# Mutating a nanobody against a YciI family protein

The target was a YciI family protein from Actinomycetes.

Target sequence: MKYLLLIYGNPLNWEHPLFLRDPRFLALPEEERETLTARATALHEEITESGELLEGRALGDPAHARTVRVRDGITATTDGPFVEAKEQLAGYLLVDCDRPERAAEIAAGIPDARFAAVEVRPVEVRPVEVPPVADRPPSPAVAEDGGERRERLRPGPGAAPRARPRRSPP

Starting nanobody, numbered sequentially along the chain: EVQLVESGGGLVQPGGSLRLSCAASGYTSSIFAMGWYRQAPGKGREFVAAINNDGNTLYADSVKGRFTISRDNSKNTVYLQMNSLRAEDTAVYYCAAAVLRVSAVLYWGQGTQVTVSS

Predicted structure:
């Protein structure tokens, strides 16, 4: 099952492209910073090799974000992110894990979980309405760039003799 | 995993030029920035230059105007053009690749020696 790991951070850290600049991380002894970095790198290698990591991206500075609303056919665009918060979405990982506990375990190993937060969000899979059969799109077989697998729900056998209330979906 | 292979270091006279290269391989699709650090004997590691996936660059004040970071069209190789070299530029230069902006996940090359002396 796919999970989106939403990594939050302090906007003051966006100035440097290569470092975690959280003041609490920077205040750690050098040995602790090295340990945390090595563990994060080892985690990234583990989930890359296992095929659990499908995609990851860093997002740009929220000061460069724009928020768009449409009300009564009128588009309004304002500068900045939609949510006014101290911590803003800084990036994400998309992972494919056998169990939700594994997704949470991966999130706990991301250093941002100590200084801000990592939100684990399941990616919803909707049942596919089947058109008249001509062709079926191939599933993407993607390791690192991400992919979405369509999953058909097995219909339970509709028991015609069931005494269930007739909330039958059409 | 990400692997970084550096080249281009060497011995050069003051005022000379060198061009460093760093090629990334392996799981490169999550790299959002690459750059260079240096470490002189007896000193800590110092940021030199970085370039992100959008092509935005950042330089340490000590190298602005003398060093230029760039990358090829594949985005897997970065270059550091070092002009007007000075004795204080003598260091081991390390390539770095950042995988997550805020998670401190960095991959490092093995380093290449740059020596600026008469």
């Amino acid at each position: 099952m796919k999970y989106l790991l939403l990594i939050y951070g302090n906007p003051l850290n966006w100035e440097h492209p290569l470092f975690l600049r959280d003041p609490r991380f920077l205040a750690l002894p050098e040995e602790e910073r090295e340990t945390l970095t090595a563990r994060a790198t080892a985690l990234h290698e583990e989930i890359t090799e296992s095929g659990e990591l499908l995609e990851g991206r860093a997002l740009g500075d929220p000061a460069h974000a724009r928020t768009v609303r449409v009300r009564d056919g009128i588009t309004a665009t304002t500068d900045g992110p939609f949510v006014e918060a101290k911590e803003q979405l800084a990036g994400y990982l998309l992972v494919d894990c056998d169990r939700p506990e594994r997704a949470a375990e991966i999130a706990a190993g991301i250093p941002d979980a100590r200084f801000a937060a990592v939100e684990v969000r399941p990616v919803e899979v909707r049942p596919v309405e089947v058109p008249p059969v001509a062709d079926r799109p191939p599933s993407p077989a993607v390791a690192e760039d991400g992919g979405e697998r369509r999953e058909r729900l097995r219909p339970g056998p509709g028991a015609a003799p069931r005494a269930r209330p007739r909330r039958s979906p059409p | 995993e990400v692997q970084l292979v550096e080249s281009g270091g060497g011995l050069v006279q003051p005022g000379g030029s060198l061009r460093l290269s760093c090629a990334a391989s392996g799981y490169t699709s999550s790299i959002f920035a690459m750059g260079w650090y240096r470490q002189a004997p007896g000193k800590g590691r110092e940021f030199v230059a970085a370039i992100n996936n959008d092509g935005n660059t950042l330089y340490a004040d000590s190298v602005k105007g003398r060093f230029t970071i760039s990358r090829d069209n594949s985005k897997n190789t970065v270059y550091l053009q070092m002009n007007s070299l000075r004795a204080e530029d003598t260091a081991v230069y390390y390539c770095a690749a950042a995988v997550l902006r805020v998670s401190a996940v960095l991959y490092w090359g093995q380093g290449t020696q740059v020596t600026v002396s008469s």

Every structure here was predicted, and every outcome was inferred from those predictions rather than measured.

## Leu58Asp

Leu58Asp, in CDR2, was predicted to improve binding. The starting nanobody had no reliable placement, whereas this variant docked with Asp58 against the target's Pro17. This suggested that the site suited an acid better than a hydrophobic side chain. The variant became the template, the design on which further mutations were made.

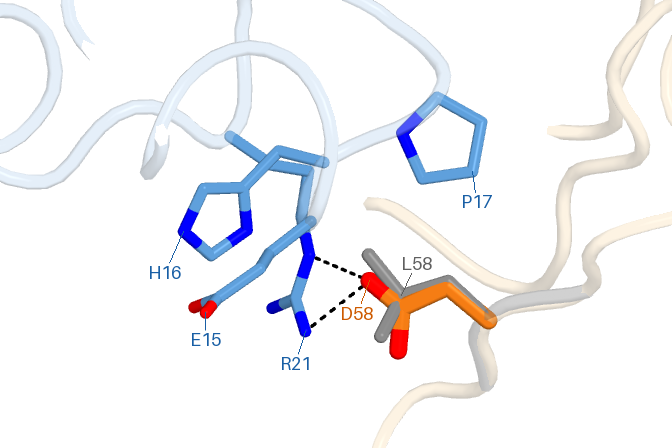
Leu58Asp, with the old binder overlaid on the new pose, showing the old side chain in gray, the new in orange, and target Glu15, His16, Pro17 and Arg21 in blue. Each close-up shows one of several predicted models, with close polar atoms joined by dashes; the description keeps to bonds found in a majority of the models.

## Val99Asn and Arg101Val

Together, the CDR3 mutations Val99Asn and Arg101Val were predicted to be very harmful. In the template, Val99 had rested on the target's His44, and Arg101 on its Trp14 and Ala58. The variant could not be docked reliably, and neither mutation could be blamed individually.

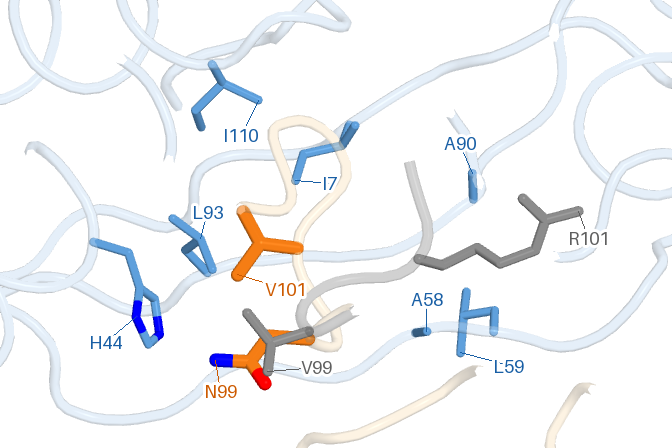
Val99Asn and Arg101Val overlaid on the earlier pose, near target Ile7, His44 and Ala58.

## Ala33Phe

Ala33Phe, in CDR1, was expected to reduce affinity sharply. The alanine had fitted against the target's Pro17 and Leu18, and with phenylalanine no convincing complex emerged. A space that suited a methyl group probably could not hold an aromatic ring.

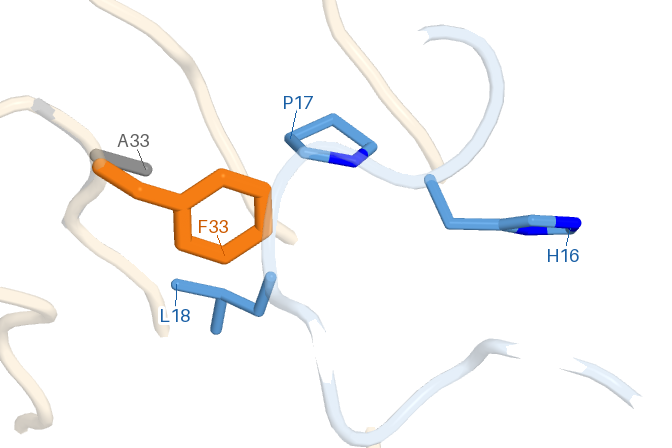
Ala33Phe overlaid on the earlier pose, near target His16, Pro17 and Leu18.

## Ala104Ile

In CDR3, Ala104Ile was predicted to be harmless but no help. Alanine had only grazed the target, while isoleucine lay against target Leu18, Phe19, Leu20 and Thr37. However, the binder's Arg101 lost contact with target Ala58, perhaps cancelling the gain. The template kept Ala104.

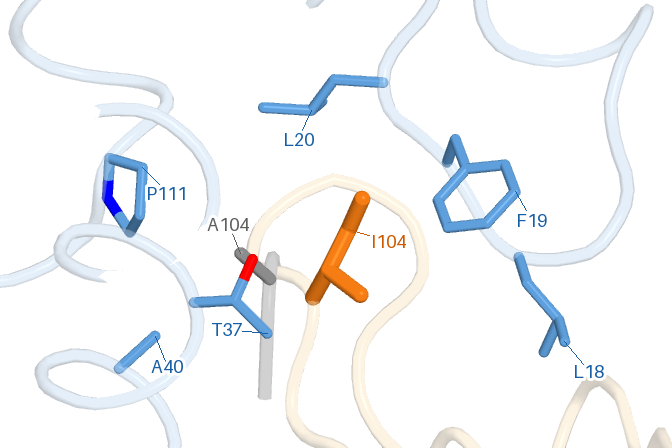
Ala104Ile among target Leu18, Phe19, Leu20 and Thr37.

## Asn56Arg and Asp58Glu

With Asn56Arg and Asp58Glu in CDR2, the modelled interface improved. Asn56 had merely brushed the target's Pro17. Arg56 lay along target Trp14 and Glu15, hydrogen-bonded to the Trp14 backbone and formed a salt bridge with Asp61.

Glu58 kept the aspartate's contact with Pro17 and added a hydrogen bond to target His16 and a salt bridge with Arg21. Both longer side chains apparently reached new polar partners, although this variant did not separate their contributions. Both entered the template.

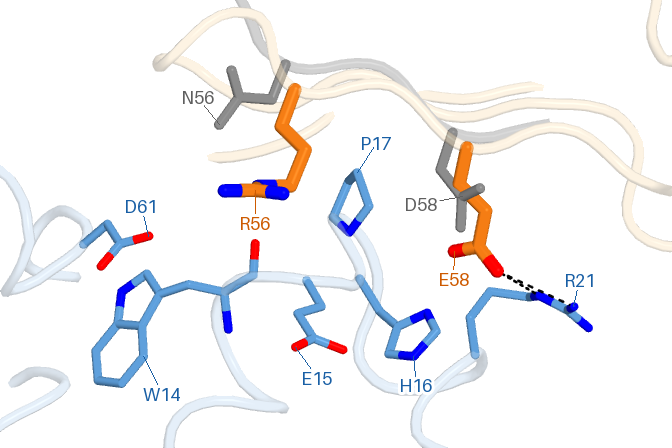
Asn56Arg and Asp58Glu with target Trp14, His16, Arg21 and Asp61.

## Asn52Phe and Val105Trp

Asn52Phe in CDR2 with Val105Trp in CDR3 was computed to be highly unfavorable. Asn52 had touched the target's Pro17, and Val105 its Ala40 and His44. The variant had no dependable binding mode, possibly because one or both rings crowded the interface.

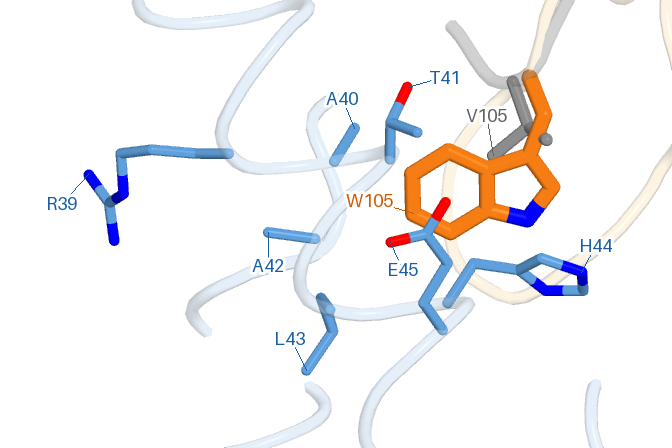
Val105Trp overlaid on the earlier pose, near target Ala40, Thr41 and His44.

## Arg56Phe and Glu58Gln

The CDR2 pair Arg56Phe and Glu58Gln was predicted to impair binding severely. It removed the charges that had paired with target Asp61 and Arg21, and the nanobody no longer docked convincingly. Losing either salt bridge, or both, was a plausible cause.

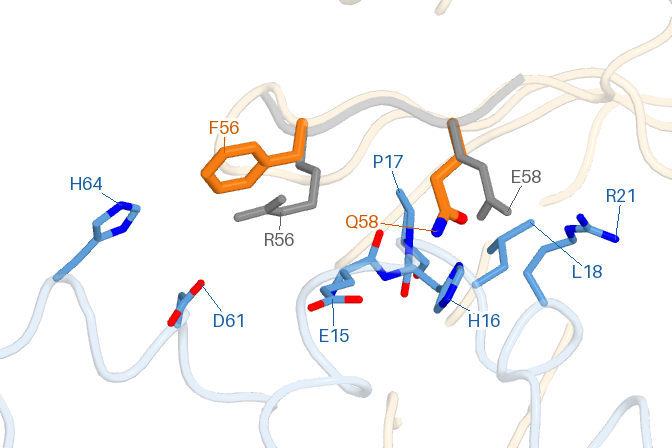
Arg56Phe and Glu58Gln overlaid on the earlier pose, near target His16, Arg21 and Asp61.

## Asn52Arg

Asn52Arg, in CDR2, was expected to reduce affinity greatly. Arginine kept the contact with target Pro17 and gained a hydrogen bond to the Trp14 backbone. But the binder's Arg56 lost its own bond to that backbone, and Glu58 lost its hydrogen bond to target His16 and its packing against Arg21. The new arginine seemed to compete with its neighbors.

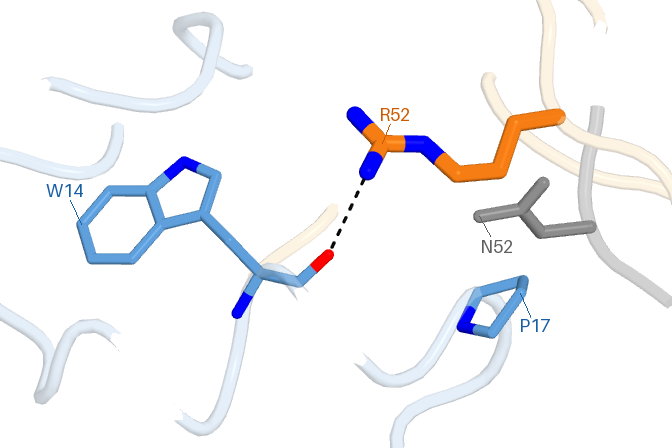
Asn52Arg beside target Trp14 and Pro17.

## Glu58Thr and Ala104Arg

Combining Glu58Thr in CDR2 with Ala104Arg in CDR3 was predicted to be very harmful, and no trustworthy complex remained. Threonine could not keep the salt bridge with target Arg21, while arginine brought bulk and charge where alanine had met target Phe19 and Thr37. Either might have been responsible.

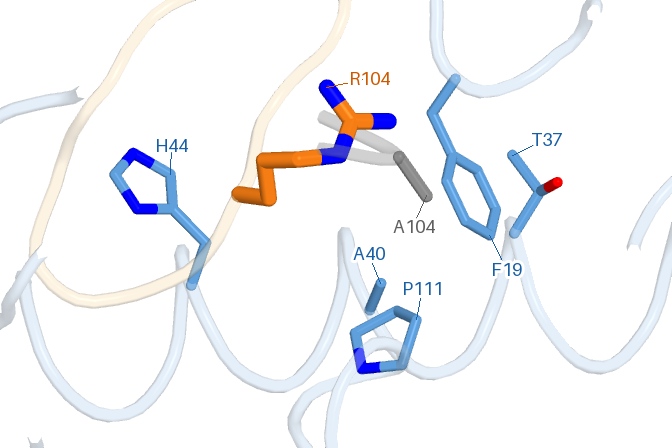
Ala104Arg overlaid on the earlier pose, near target Phe19, Thr37 and Pro111.

## Ser30Arg and Val105Ala

Ser30Arg in CDR1 with Val105Ala in CDR3 was expected to enhance affinity. Ser30 had lacked a consistent partner, whereas Arg30 hydrogen-bonded to the target's His44 and Thr48 and leaned on Leu53. Ala105 kept valine's contact with target Ala40 but not His44, and the binder's Tyr37 left target Leu18.

Arginine's reach may have outweighed these losses, or the smaller alanine may have eased the fit. Both mutations joined the template.

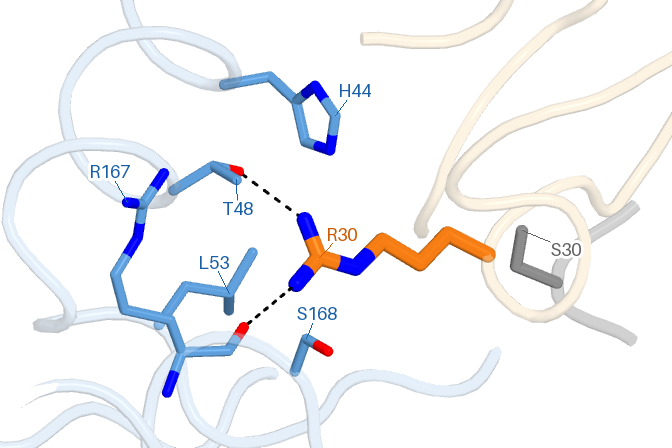
Ser30Arg with target His44, Thr48 and Leu53.

## Glu58Asp and Val102Gly

With Glu58Asp in CDR2 and Val102Gly in CDR3, the modelled interface deteriorated. Asp58 lacked glutamate's hydrogen bond to target His16 and salt bridge with Arg21. Gly102 exchanged valine's contact with target Ala40 for a bond between its backbone and that of Asp112. Contacts elsewhere were reshuffled, and the gains apparently did not cover the losses.

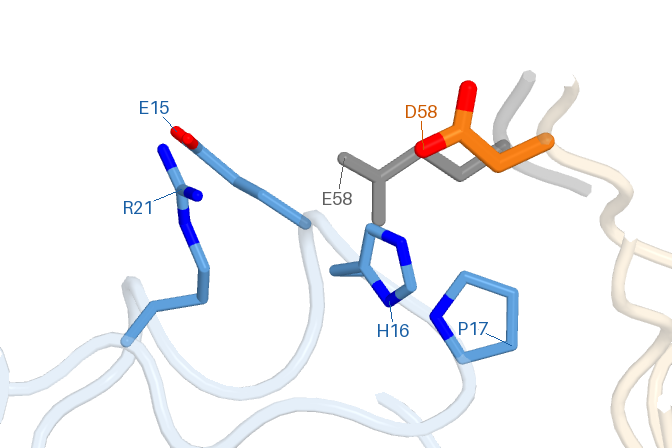
Glu58Asp with target His16, Pro17 and Arg21.

## Glu58Asp and Ala104Gly

Pairing Glu58Asp with Ala104Gly in CDR3 was computed to be strongly unfavorable. Asp58 retained only target Pro17, and the binder's Arg56 stopped packing against target Trp14. Ala104 had nestled against target Phe19, Thr37 and Pro111, whereas glycine, lacking the methyl group, hardly reached the surface.

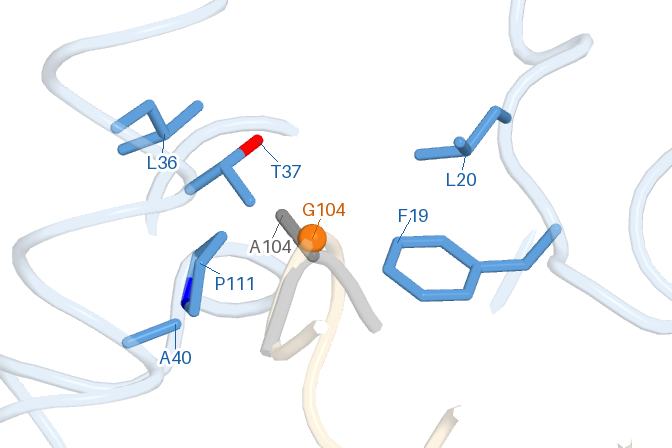
Ala104Gly near target Phe19, Thr37, Ala40 and Pro111.

## Phe32Trp and Glu58Gln

Phe32Trp in CDR1 with Glu58Gln in CDR2 was predicted to impair binding greatly, leaving no credible placement. Tryptophan may have been too large where Phe32 had met target Ala58, and neutral glutamine could not form the salt bridge with target Arg21. The two effects could not be separated.

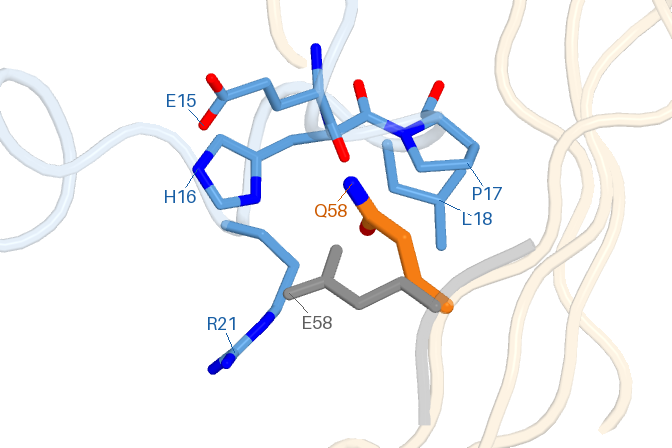
Glu58Gln overlaid on the earlier pose, near target His16, Pro17 and Arg21.

## Ser103Ile

The CDR3 mutation Ser103Ile was predicted to be harmful. Serine had touched the target's Phe19 and hydrogen-bonded to Asp112, while isoleucine only skimmed Ala40 and His44. The nanobody shifted, gaining contacts through Val102 and Ala105 but losing others through Phe32, Ala33 and Ala50. The small hydroxyl side chain had probably helped to position the loop.

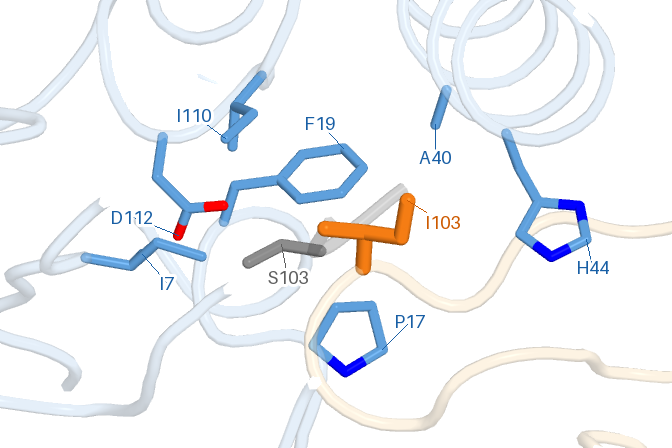
Ser103Ile with target Phe19, Ala40, His44 and Asp112.

## Arg30Tyr and Ser103Asn

Arg30Tyr in CDR1 and Ser103Asn in CDR3 were together expected to reduce affinity. Tyrosine lay on target Leu53, Glu55 and Gly56 without arginine's hydrogen bonds to His44 and Thr48. Asn103 stayed against target Phe19 but lost the bond to Asp112. Packing alone seemed a poor replacement for these polar interactions.

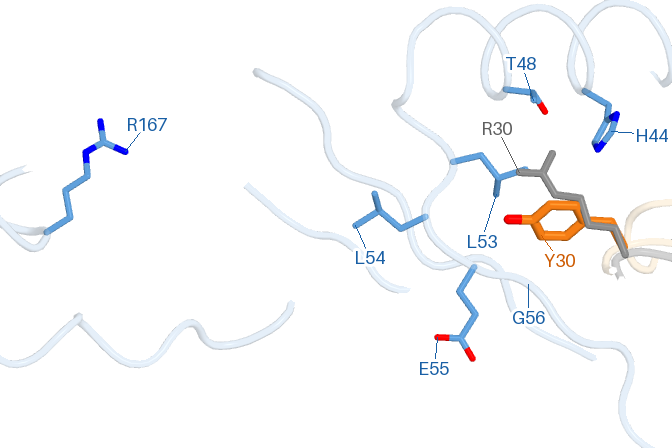
Arg30Tyr with target His44, Thr48, Leu53, Glu55 and Gly56.

## Ala98Ser and Tyr107Phe

After Ala98Ser and Tyr107Phe in CDR3, the modelled interface deteriorated. Position 98 scarcely reached target Leu18 either way. Tyr107 had contacted target Thr41 and hydrogen-bonded to His44 and Glu45, but phenylalanine merely rested on His44. The binder's Arg30 also lost its bond to that histidine. The missing hydroxyl was the likelier cause, though it was not tested alone.

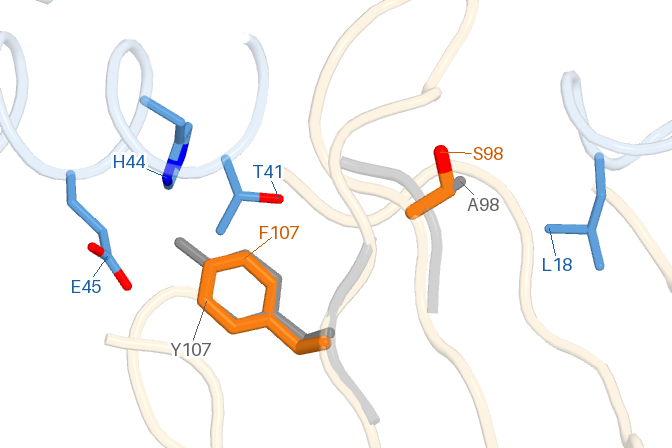
Ala98Ser and Tyr107Phe with target Leu18, Thr41, His44 and Glu45.

## Glu58Asp

On its own, Glu58Asp in CDR2 was computed to be unfavorable. Aspartate still hydrogen-bonded to target His16 and touched Pro17, but it lost Arg21, and the binder's Arg56 no longer lay against target Trp14 and Glu15. Since the charge was unchanged, side-chain length probably mattered. The setback was smaller than with Ala104Gly added, implying that the glycine had done harm of its own.

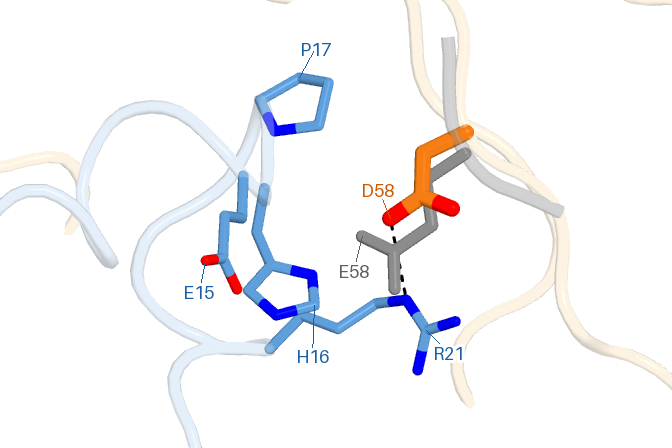
Glu58Asp beside target Glu15, His16, Pro17 and Arg21.

## Leu100Ile

Leu100Ile, in CDR3, was predicted to impair binding. Leucine had spanned the target's His44, Leu53, Gly56 and Leu93, while isoleucine met only His44 and Leu93. Branching closer to the backbone apparently fitted this patch less well, despite the equal size.

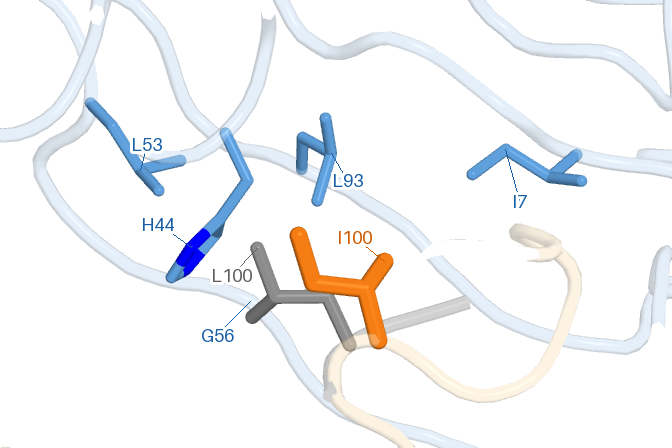
Leu100Ile among target His44, Leu53, Gly56 and Leu93.

## The final design

The best design carried Ser30Arg, Asn56Arg, Leu58Glu (by way of aspartate) and Val105Ala. It was predicted to bind far better than the starting nanobody, with moderate confidence in the modelled interface.

Final sequence: EVQLVESGGGLVQPGGSLRLSCAASGYTSRIFAMGWYRQAPGKGREFVAAINNDGRTEYADSVKGRFTISRDNSKNTVYLQMNSLRAEDTAVYYCAAAVLRVSAALYWGQGTQVTVSS

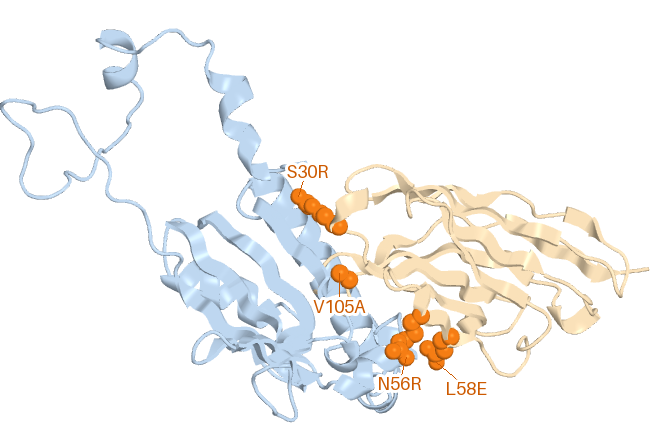
The final complex, with the target in pale blue, the binder in pale orange and side chains that differ from the start as orange spheres.

## What this target wants from a binder

The predictions favored long, charged side chains in CDR2: Arg56 for the target's Trp14 and Asp61, and Glu58 for its His16 and Arg21. Along the target helix bearing His44, they favored hydrogen bonds from the binder's Arg30 and Tyr107, with leucine at position 100 for hydrophobic packing. Small residues suited the rest of that CDR3 stretch: Ser103 bonding to target Asp112, and alanine at 104 and 105, although isoleucine was tolerated at 104 in an earlier template. The binder's Val99 and Arg101 were best retained, but were only tested together.

The predictions argued against bulky side chains at binder positions 33 and 52, beside target Pro17, and against shortening Glu58. Every variant that neutralized Glu58 also fared badly, though always alongside another mutation. Finally, new contacts often brought no predicted benefit when established ones were lost in exchange.